A histidine on a helix, close to an exposed edge of beta sheet, marks this site on a BolA-like protein from Dikarya.

The target sequence is: MASQTPIEDAIRQKITAALKPTTLDIHNDSHLHAHHEPMQGVTSKETHFRVIITSESFQSKMQAARHRLVYSLLKDELAQEGGIHALQLRTMTPEEEAKRKAQEAEAE

The starting design, a 77-residue minibinder, is: MDIEEFFKELIKLKEENEKKGVKGYIIVLIDFEDGSWAPLFKFAIHNDKEMEEILKEIKEEVKKRKVKDIEAEVLKR

Modelled complex:
Amino acid sequence: MASQTPIEDAIRQKITAALKPTTLDIHNDSHLHAHHEPMQGVTSKETHFRVIITSESFQSKMQAARHRLVYSLLKDELAQEGGIHALQLRTMTPEEEAKRKAQEAEAE
Amino acid sequence: MDIEEFFKELIKLKEENEKKGVKGYIIVLIDFEDGSWAPLFKFAIHNDKEMEEILKEIKEEVKKRKVKDIEAEVLKR
Repeated sequence: MASQTPIEDAIRQKITAALKPTTLDIHNDSHLHAHHEPMQGVTSKETHFRVIITSESFQSKMQAARHRLVYSLLKDELAQEGGIHALQLRTMTPEEEAKRKAQEAEAE
Repeated sequence: MDIEEFFKELIKLKEENEKKGVKGYIIVLIDFEDGSWAPLFKFAIHNDKEMEEILKEIKEEVKKRKVKDIEAEVLKR
């Protein structure tokens, strides 16, 4: 019953409940950053994440406000020993996401 | 924002909290003017080596893109 990805699970649960996102992509990049740690046996596999969130809750909020909202939701995961060390955020409204997707389709 | 001034303030923040015996972390939040990925970095207050690594990572990030805002916050355990 114990999750193999407890930090990712917590991110998904908390963001979903608070922001009701239309897109939530969570990428665990920890393997790209593990090359300097083998002697002490850093055991966490969940230290570096990229998170893409699309939510109407971000409408009329500046990026700084959006990012602080997300950080407040994940405070426990950030304070946890062996938890998140680095987090990359991309926050969009559904309108912003649609515009980005349209631009990507034209550039091909 | 003056990145060298921020680094001085970040080190001061770490040293002050370390002297107070605060257990926890400092997080650094960066927004770039192009609206791209917004990084957050975290290091333990008592861990000088971790702070040095994070400073290097911040320097690399700010070379590539123009910083709109950069902040630090203490996250107490």

That histidine is the target's His67, which hydrogen-bonds to binder Asp31. Nearby, the binder's second strand pairs with the backbone of target His85, Leu87 and Leu89. All structures and outcomes here are computed predictions, with nothing measured in a lab. Each variant is made from, and compared with, the working design, meaning the best binder so far.

Problem: Might the Asp31Glu variant be expected to bind the target more poorly?

Solution: No; it is predicted to bind better. On the binder's first strand, glutamate keeps the hydrogen bond to target His67 and also rests against target Ala64. Its extra methylene probably brings the same charge within easier reach of the helix. The mutation is kept.

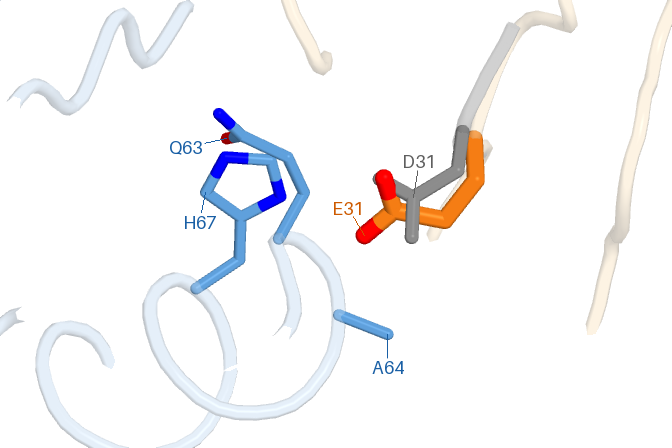
Asp31Glu is shown with the old side chain gray, the new one orange, and target Gln63, Ala64 and His67 blue. The close-ups each come from a single predicted structure, whose polar contacts are dashed; the discussion ignores those that don't recur across predictions.

Problem: Does Ser36Phe/Ala38Gly/Pro39Met compromise predicted binding relative to the working design?

Solution: No, it's an improvement, and all three mutations carry forward. Binder Ser36 only grazes target Leu89, whereas Phe36 lies against Met92 and Glu96, its backbone hydrogen-bonding to His67 and Thr91. Binder Gly38 gives up alanine's contact with target His67 but stays paired with Leu89. Binder Met39 replaces a scarcely engaged proline, meeting target Gln88 and bonding through its backbone to Tyr71. Added nonpolar surface and removal of a strand proline could both help, but the credit cannot be divided.

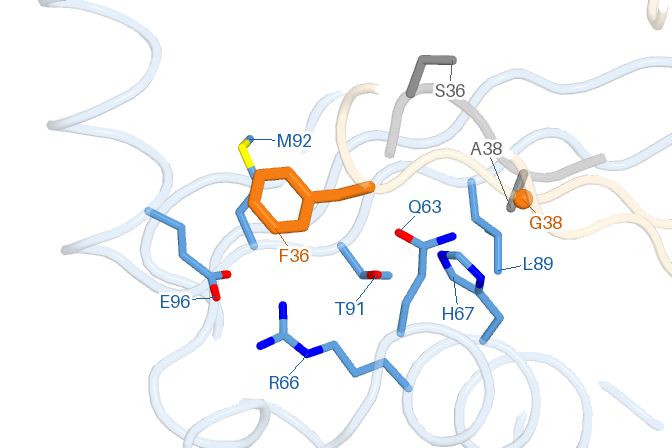
Ser36Phe and Ala38Gly are shown with the old binder laid onto the new pose, near target His67, Leu89, Thr91, Met92 and Glu96.

Problem: Is the Phe41Leu variant predicted to be affinity-enhancing, affinity-reducing, or neutral?

Solution: Neutral. Either side chain on the binder's second strand touches target Ala86. Elsewhere, binder Lys49 gains a salt bridge to target Glu37 while binder Glu50 lets go of target His85, so gains and losses may cancel. Phe41 stays.

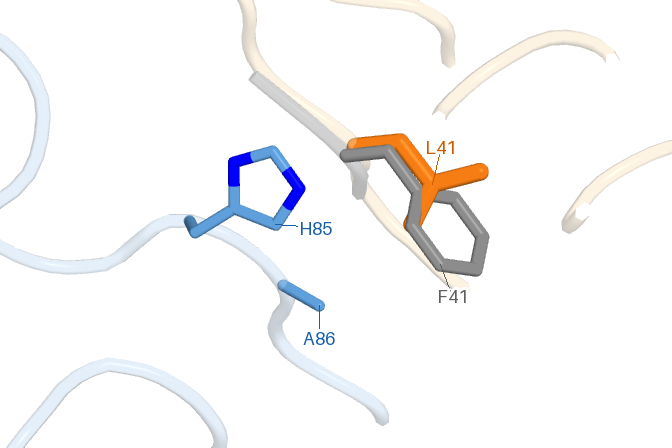
Phe41Leu appears beside target His85 and Ala86.

Problem: How would you characterise the effect of Glu50Ile on binding?

Solution: Neutral: predicted binding is essentially unaltered. On the binder's second helix, isoleucine loses glutamate's hydrogen bond to target His85 but still leans on that residue, suggesting that the bond adds little. Glu50 stays.

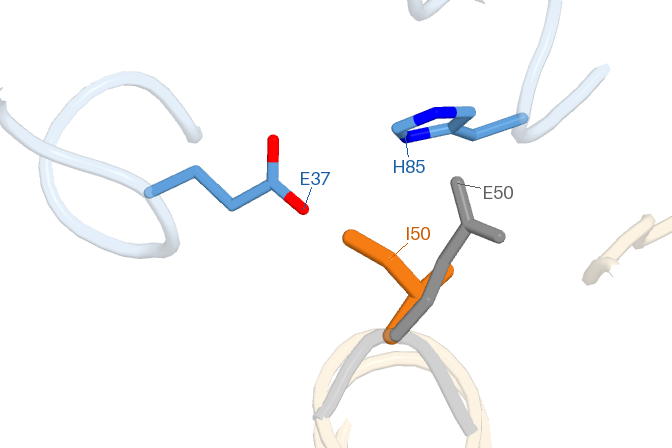
Glu50Ile is drawn with target Glu37 and His85.

Problem: Might the Lys42Leu variant be expected to bind more poorly?

Solution: Yes, poorer binding is expected. From the binder's second strand, lysine hydrogen-bonds to the backbone of target Leu78, Gln80 and Ile84. Leucine preserves the packing against Leu78 and the backbone pairing with His85, but has no amino group to offer those carbonyls, which probably explains the loss. Lys42 is retained.

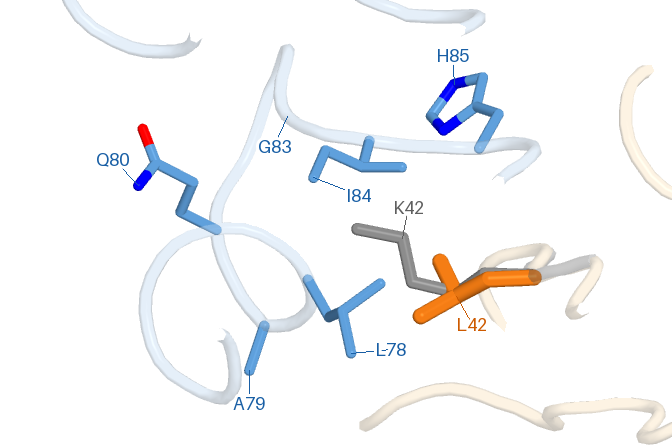
Lys42Leu is shown among target Leu78, Gln80, Ile84 and His85.

Problem: Does Phe32Gln compromise predicted binding relative to the working design?

Solution: Yes, severely, and it is dropped. Phe32, on the binder's first strand, bonds through its backbone to target Gln63, while glutamine holds no lasting contact. Binder Phe36 also loses its bond to target His67. Since glutamine has the same backbone atoms, the effect is probably indirect: the ring may support the binder's own fold.

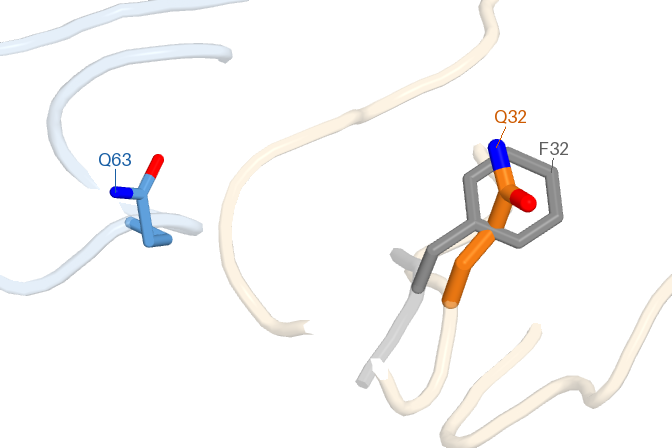
Phe32Gln appears with target Gln63.

Problem: Would you classify Gly35Phe as enhancing, reducing, or neutral for predicted affinity?

Solution: Reducing. In the binder's loop, glycine's backbone hydrogen bond to target Arg90 gives way to a phenylalanine contact with Glu96. A nonpolar ring is a poor partner for a carboxylate, and the loop may need glycine's conformational freedom. Gly35 remains.

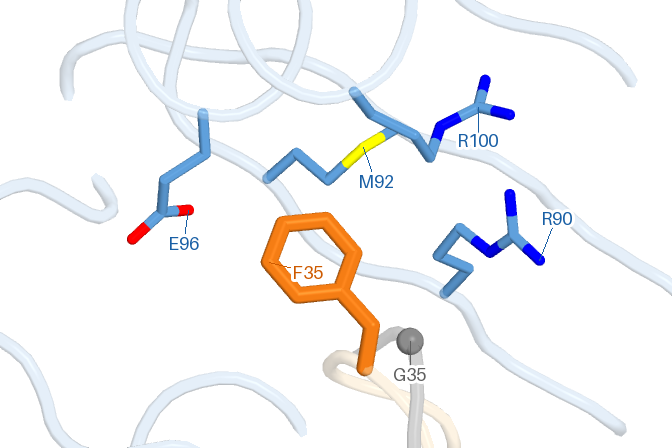
Gly35Phe is drawn near target Arg90, Met92, Glu96 and Arg100.

Problem: How would you characterise the effect of Trp37Thr?

Solution: Favourable: predicted binding improves, and Thr37 joins the working design. Tryptophan spreads across target Arg50, Ile52, Gln88, Leu89 and Arg90. Threonine covers only Gln88 and Arg90, and keeps the backbone bond to Gln63. Meanwhile, binder Phe36 gains contact with target Arg90 and Arg100, although binder Gly35 loses its bond to Arg90. A small, beta-branched residue suits a strand and may let its neighbour settle closer.

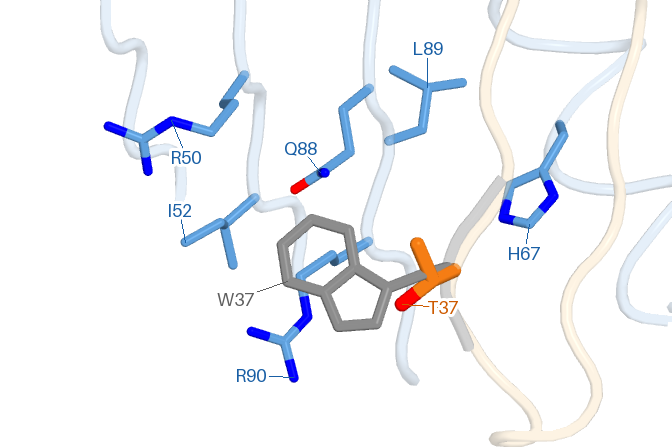
Trp37Thr is shown with target Arg50, Ile52, Gln88, Leu89 and Arg90.

Problem: Might the Glu53Arg variant be expected to bind more poorly?

Solution: No; predicted binding is similar. On the binder's second helix, glutamate merely brushes target His35, and arginine merely brushes His36. Reversing a charge seems to matter little this far out. The working design is unchanged.

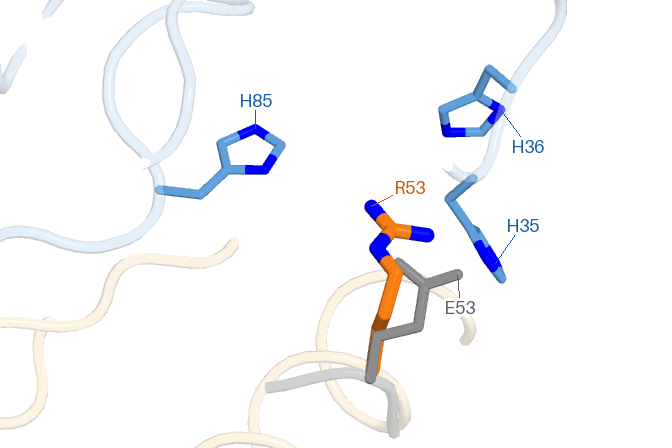
Glu53Arg appears near target His35, His36 and His85.

Problem: Does Glu50Asp compromise predicted binding relative to the working design?

Solution: No, it roughly matches it and is not adopted. The shorter acid loses the hydrogen bond to target His85, while binder Arg77 gains a salt bridge to target Glu81. As with isoleucine here, the His85 bond looks dispensable.

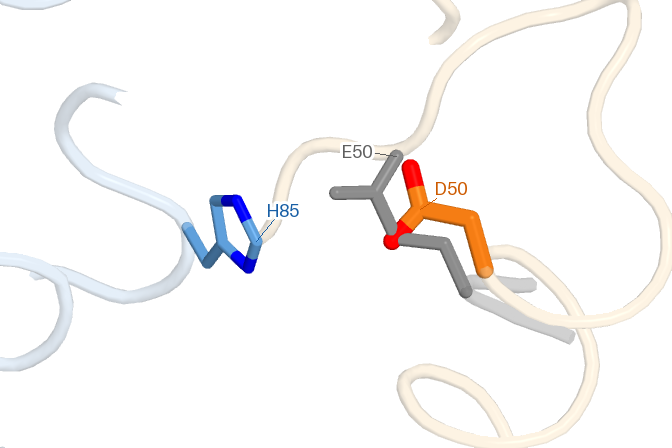
Glu50Asp is drawn beside target His85.

Problem: With Thr37 now in the binder, is Phe41Leu predicted to be affinity-enhancing, affinity-reducing, or neutral?

Solution: Affinity-reducing in this prediction, so Phe41 stays. Leucine still touches target Ala86, so the local contact does not explain the result. Elsewhere, binder Thr37 and Met39 lose their packing against target Arg90 and Gln88, respectively, and binder Leu29 shifts from target Tyr71 to Arg68. A mutation tolerated in one background may be costly in another.

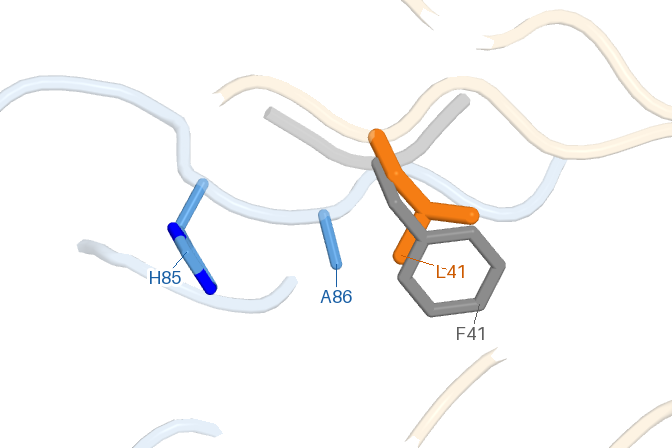
Phe41Leu is shown next to target His85 and Ala86.

Problem: How would you characterise the effect of Glu31Asp/Phe36Ser/Gly38Ala?

Solution: Unfavourable: predicted binding suffers, and these reversions are discarded. Binder Asp31 still bonds to target His67 but no longer reaches Gln63 or Ala64. Binder Ser36 hydrogen-bonds to target Thr91 and Arg100, yet lacks the ring's packing against Arg90, Met92 and Arg100. Binder Ala38 regains contact with target His67. Shorter reach and lost packing are plausible causes, though no single mutation can be blamed.

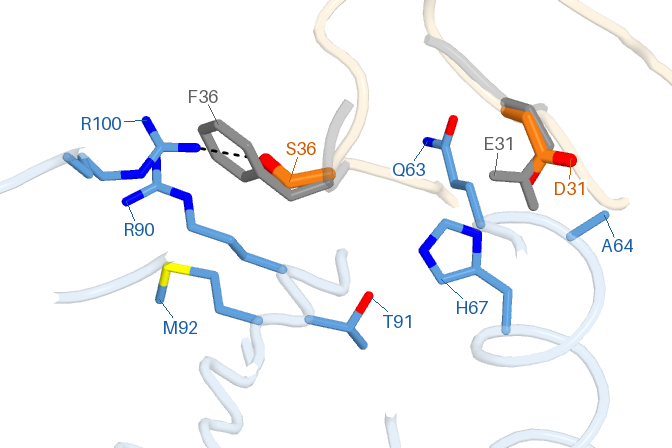
Phe36Ser and Glu31Asp appear with target Gln63, Ala64, His67, Arg90, Met92 and Arg100.

Problem: Might the Arg65Lys variant be expected to bind more poorly?

Solution: No; similar binding is expected. This binder loop residue places a positive charge near target Arg90 in either case, so any repulsion presumably persists. Arg65 stays.

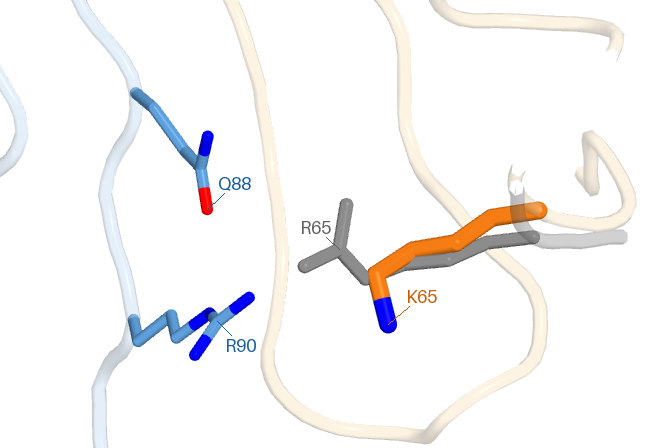
Arg65Lys is drawn with target Gln88 and Arg90.

Problem: Does Glu31Asp/Phe36Ser/Met39His compromise predicted binding relative to the working design?

Solution: Yes, it does, and the variant is set aside. Binder Asp31 keeps only its bond to target His67, and binder Ser36 just skims the surface that phenylalanine covers. Binder His39 meets target Gln88 as methionine does. Binder Phe32 and Glu73 also lose their links to target Gln63 and Arg68, respectively. Both variants containing Glu31Asp/Phe36Ser fare worse, which casts suspicion on that pair without isolating it.

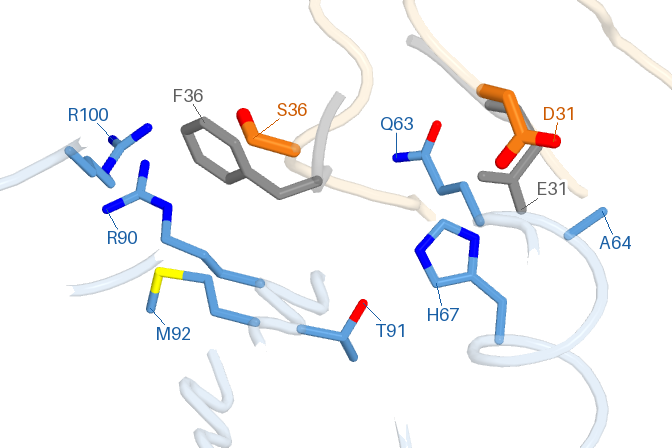
Phe36Ser and Glu31Asp are shown near target Gln63, His67, Arg90, Thr91, Met92 and Arg100.

Problem: Would you classify Gly38Ala/Met39His/Phe41Tyr as enhancing, reducing, or neutral for predicted affinity?

Solution: Reducing, so none is kept. The new residues preserve the contacts with target Leu89, Gln88 and Ala86, and alanine adds one with His67. However, binder Phe36 loses its backbone bond to His67, and binder Leu29 and Thr37 part from target Tyr71 and Gln88, respectively. The strand may sit differently, but the individual effects cannot be separated.

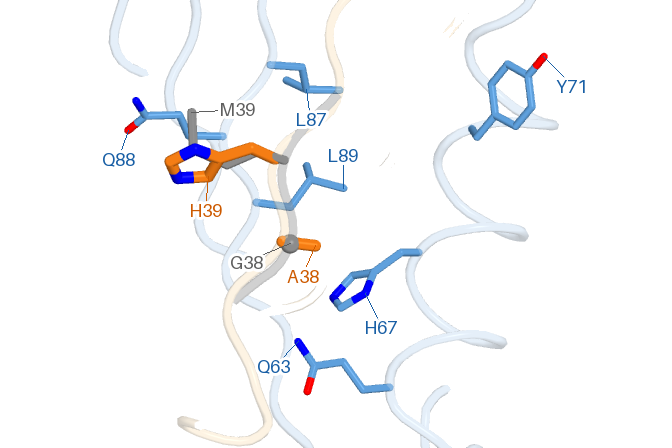
Gly38Ala and Met39His appear among target His67, Tyr71, Gln88 and Leu89.

Problem: How would you characterise the effect of Glu61Ala?

Solution: Neutral: predicted binding is about the same. On the binder's second helix, glutamate hardly reaches target Gln88 and alanine makes no persistent contact, so there seems little to lose. Glu61 remains.

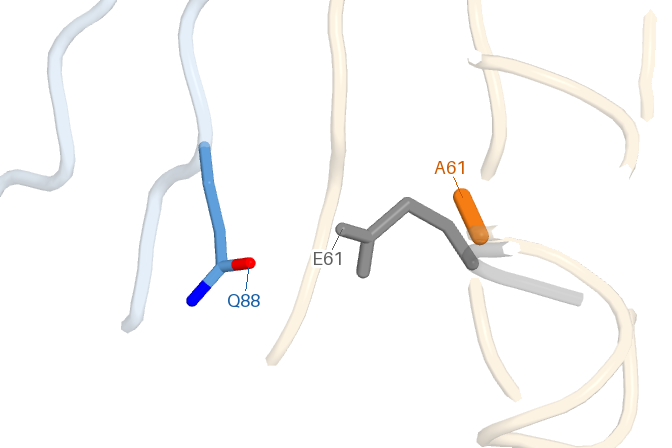
Glu61Ala is drawn near target Gln88.

The best design overall carries Asp31Glu/Ser36Phe/Trp37Thr/Ala38Gly/Pro39Met. It is predicted to bind far better than the starting design, and its interface is modelled with confidence.

Its sequence is: MDIEEFFKELIKLKEENEKKGVKGYIIVLIEFEDGFTGMLFKFAIHNDKEMEEILKEIKEEVKKRKVKDIEAEVLKR

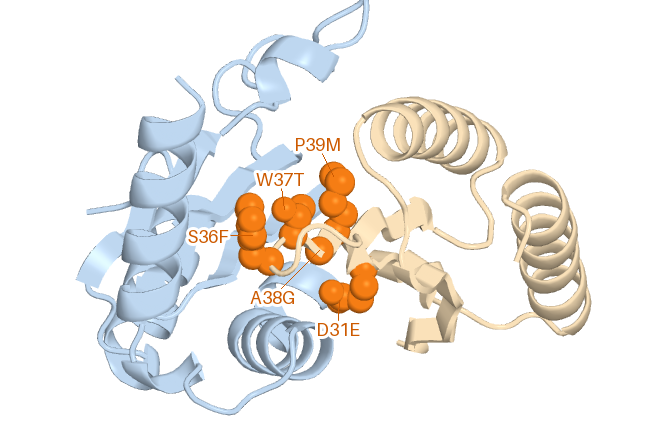
The whole final complex shows the target in pale blue and the binder in pale orange, with side chains that differ from the start as orange spheres.

The predictions favour a binder that extends the target's sheet, with binder residues 36, 38, 40 and 42 pairing backbone to backbone with target Thr91, Leu89, Leu87 and His85. Along this stretch, they prefer compact threonine to tryptophan at 37, and lysine at 42, where an amino group can reach the target's backbone carbonyls. An aromatic ring at 36, glycine at 38 and methionine at 39 are favoured as a set. Facing target His67, binder position 31 does better with the longer acid, glutamate.

Binder Leu29 and Leu40 supply nonpolar contact with target Tyr71, and binder Glu71 and Glu73 form salt bridges with target Arg68, although no variant tests these positions. Binder positions 50, 53, 61 and 65 tolerate the mutations tried. The predictions argue against swapping the binder's Phe32 for a polar residue such as glutamine, putting a bulky ring at Gly35, replacing Lys42 with a nonpolar side chain, or trading Phe41 for leucine once Thr37 is present.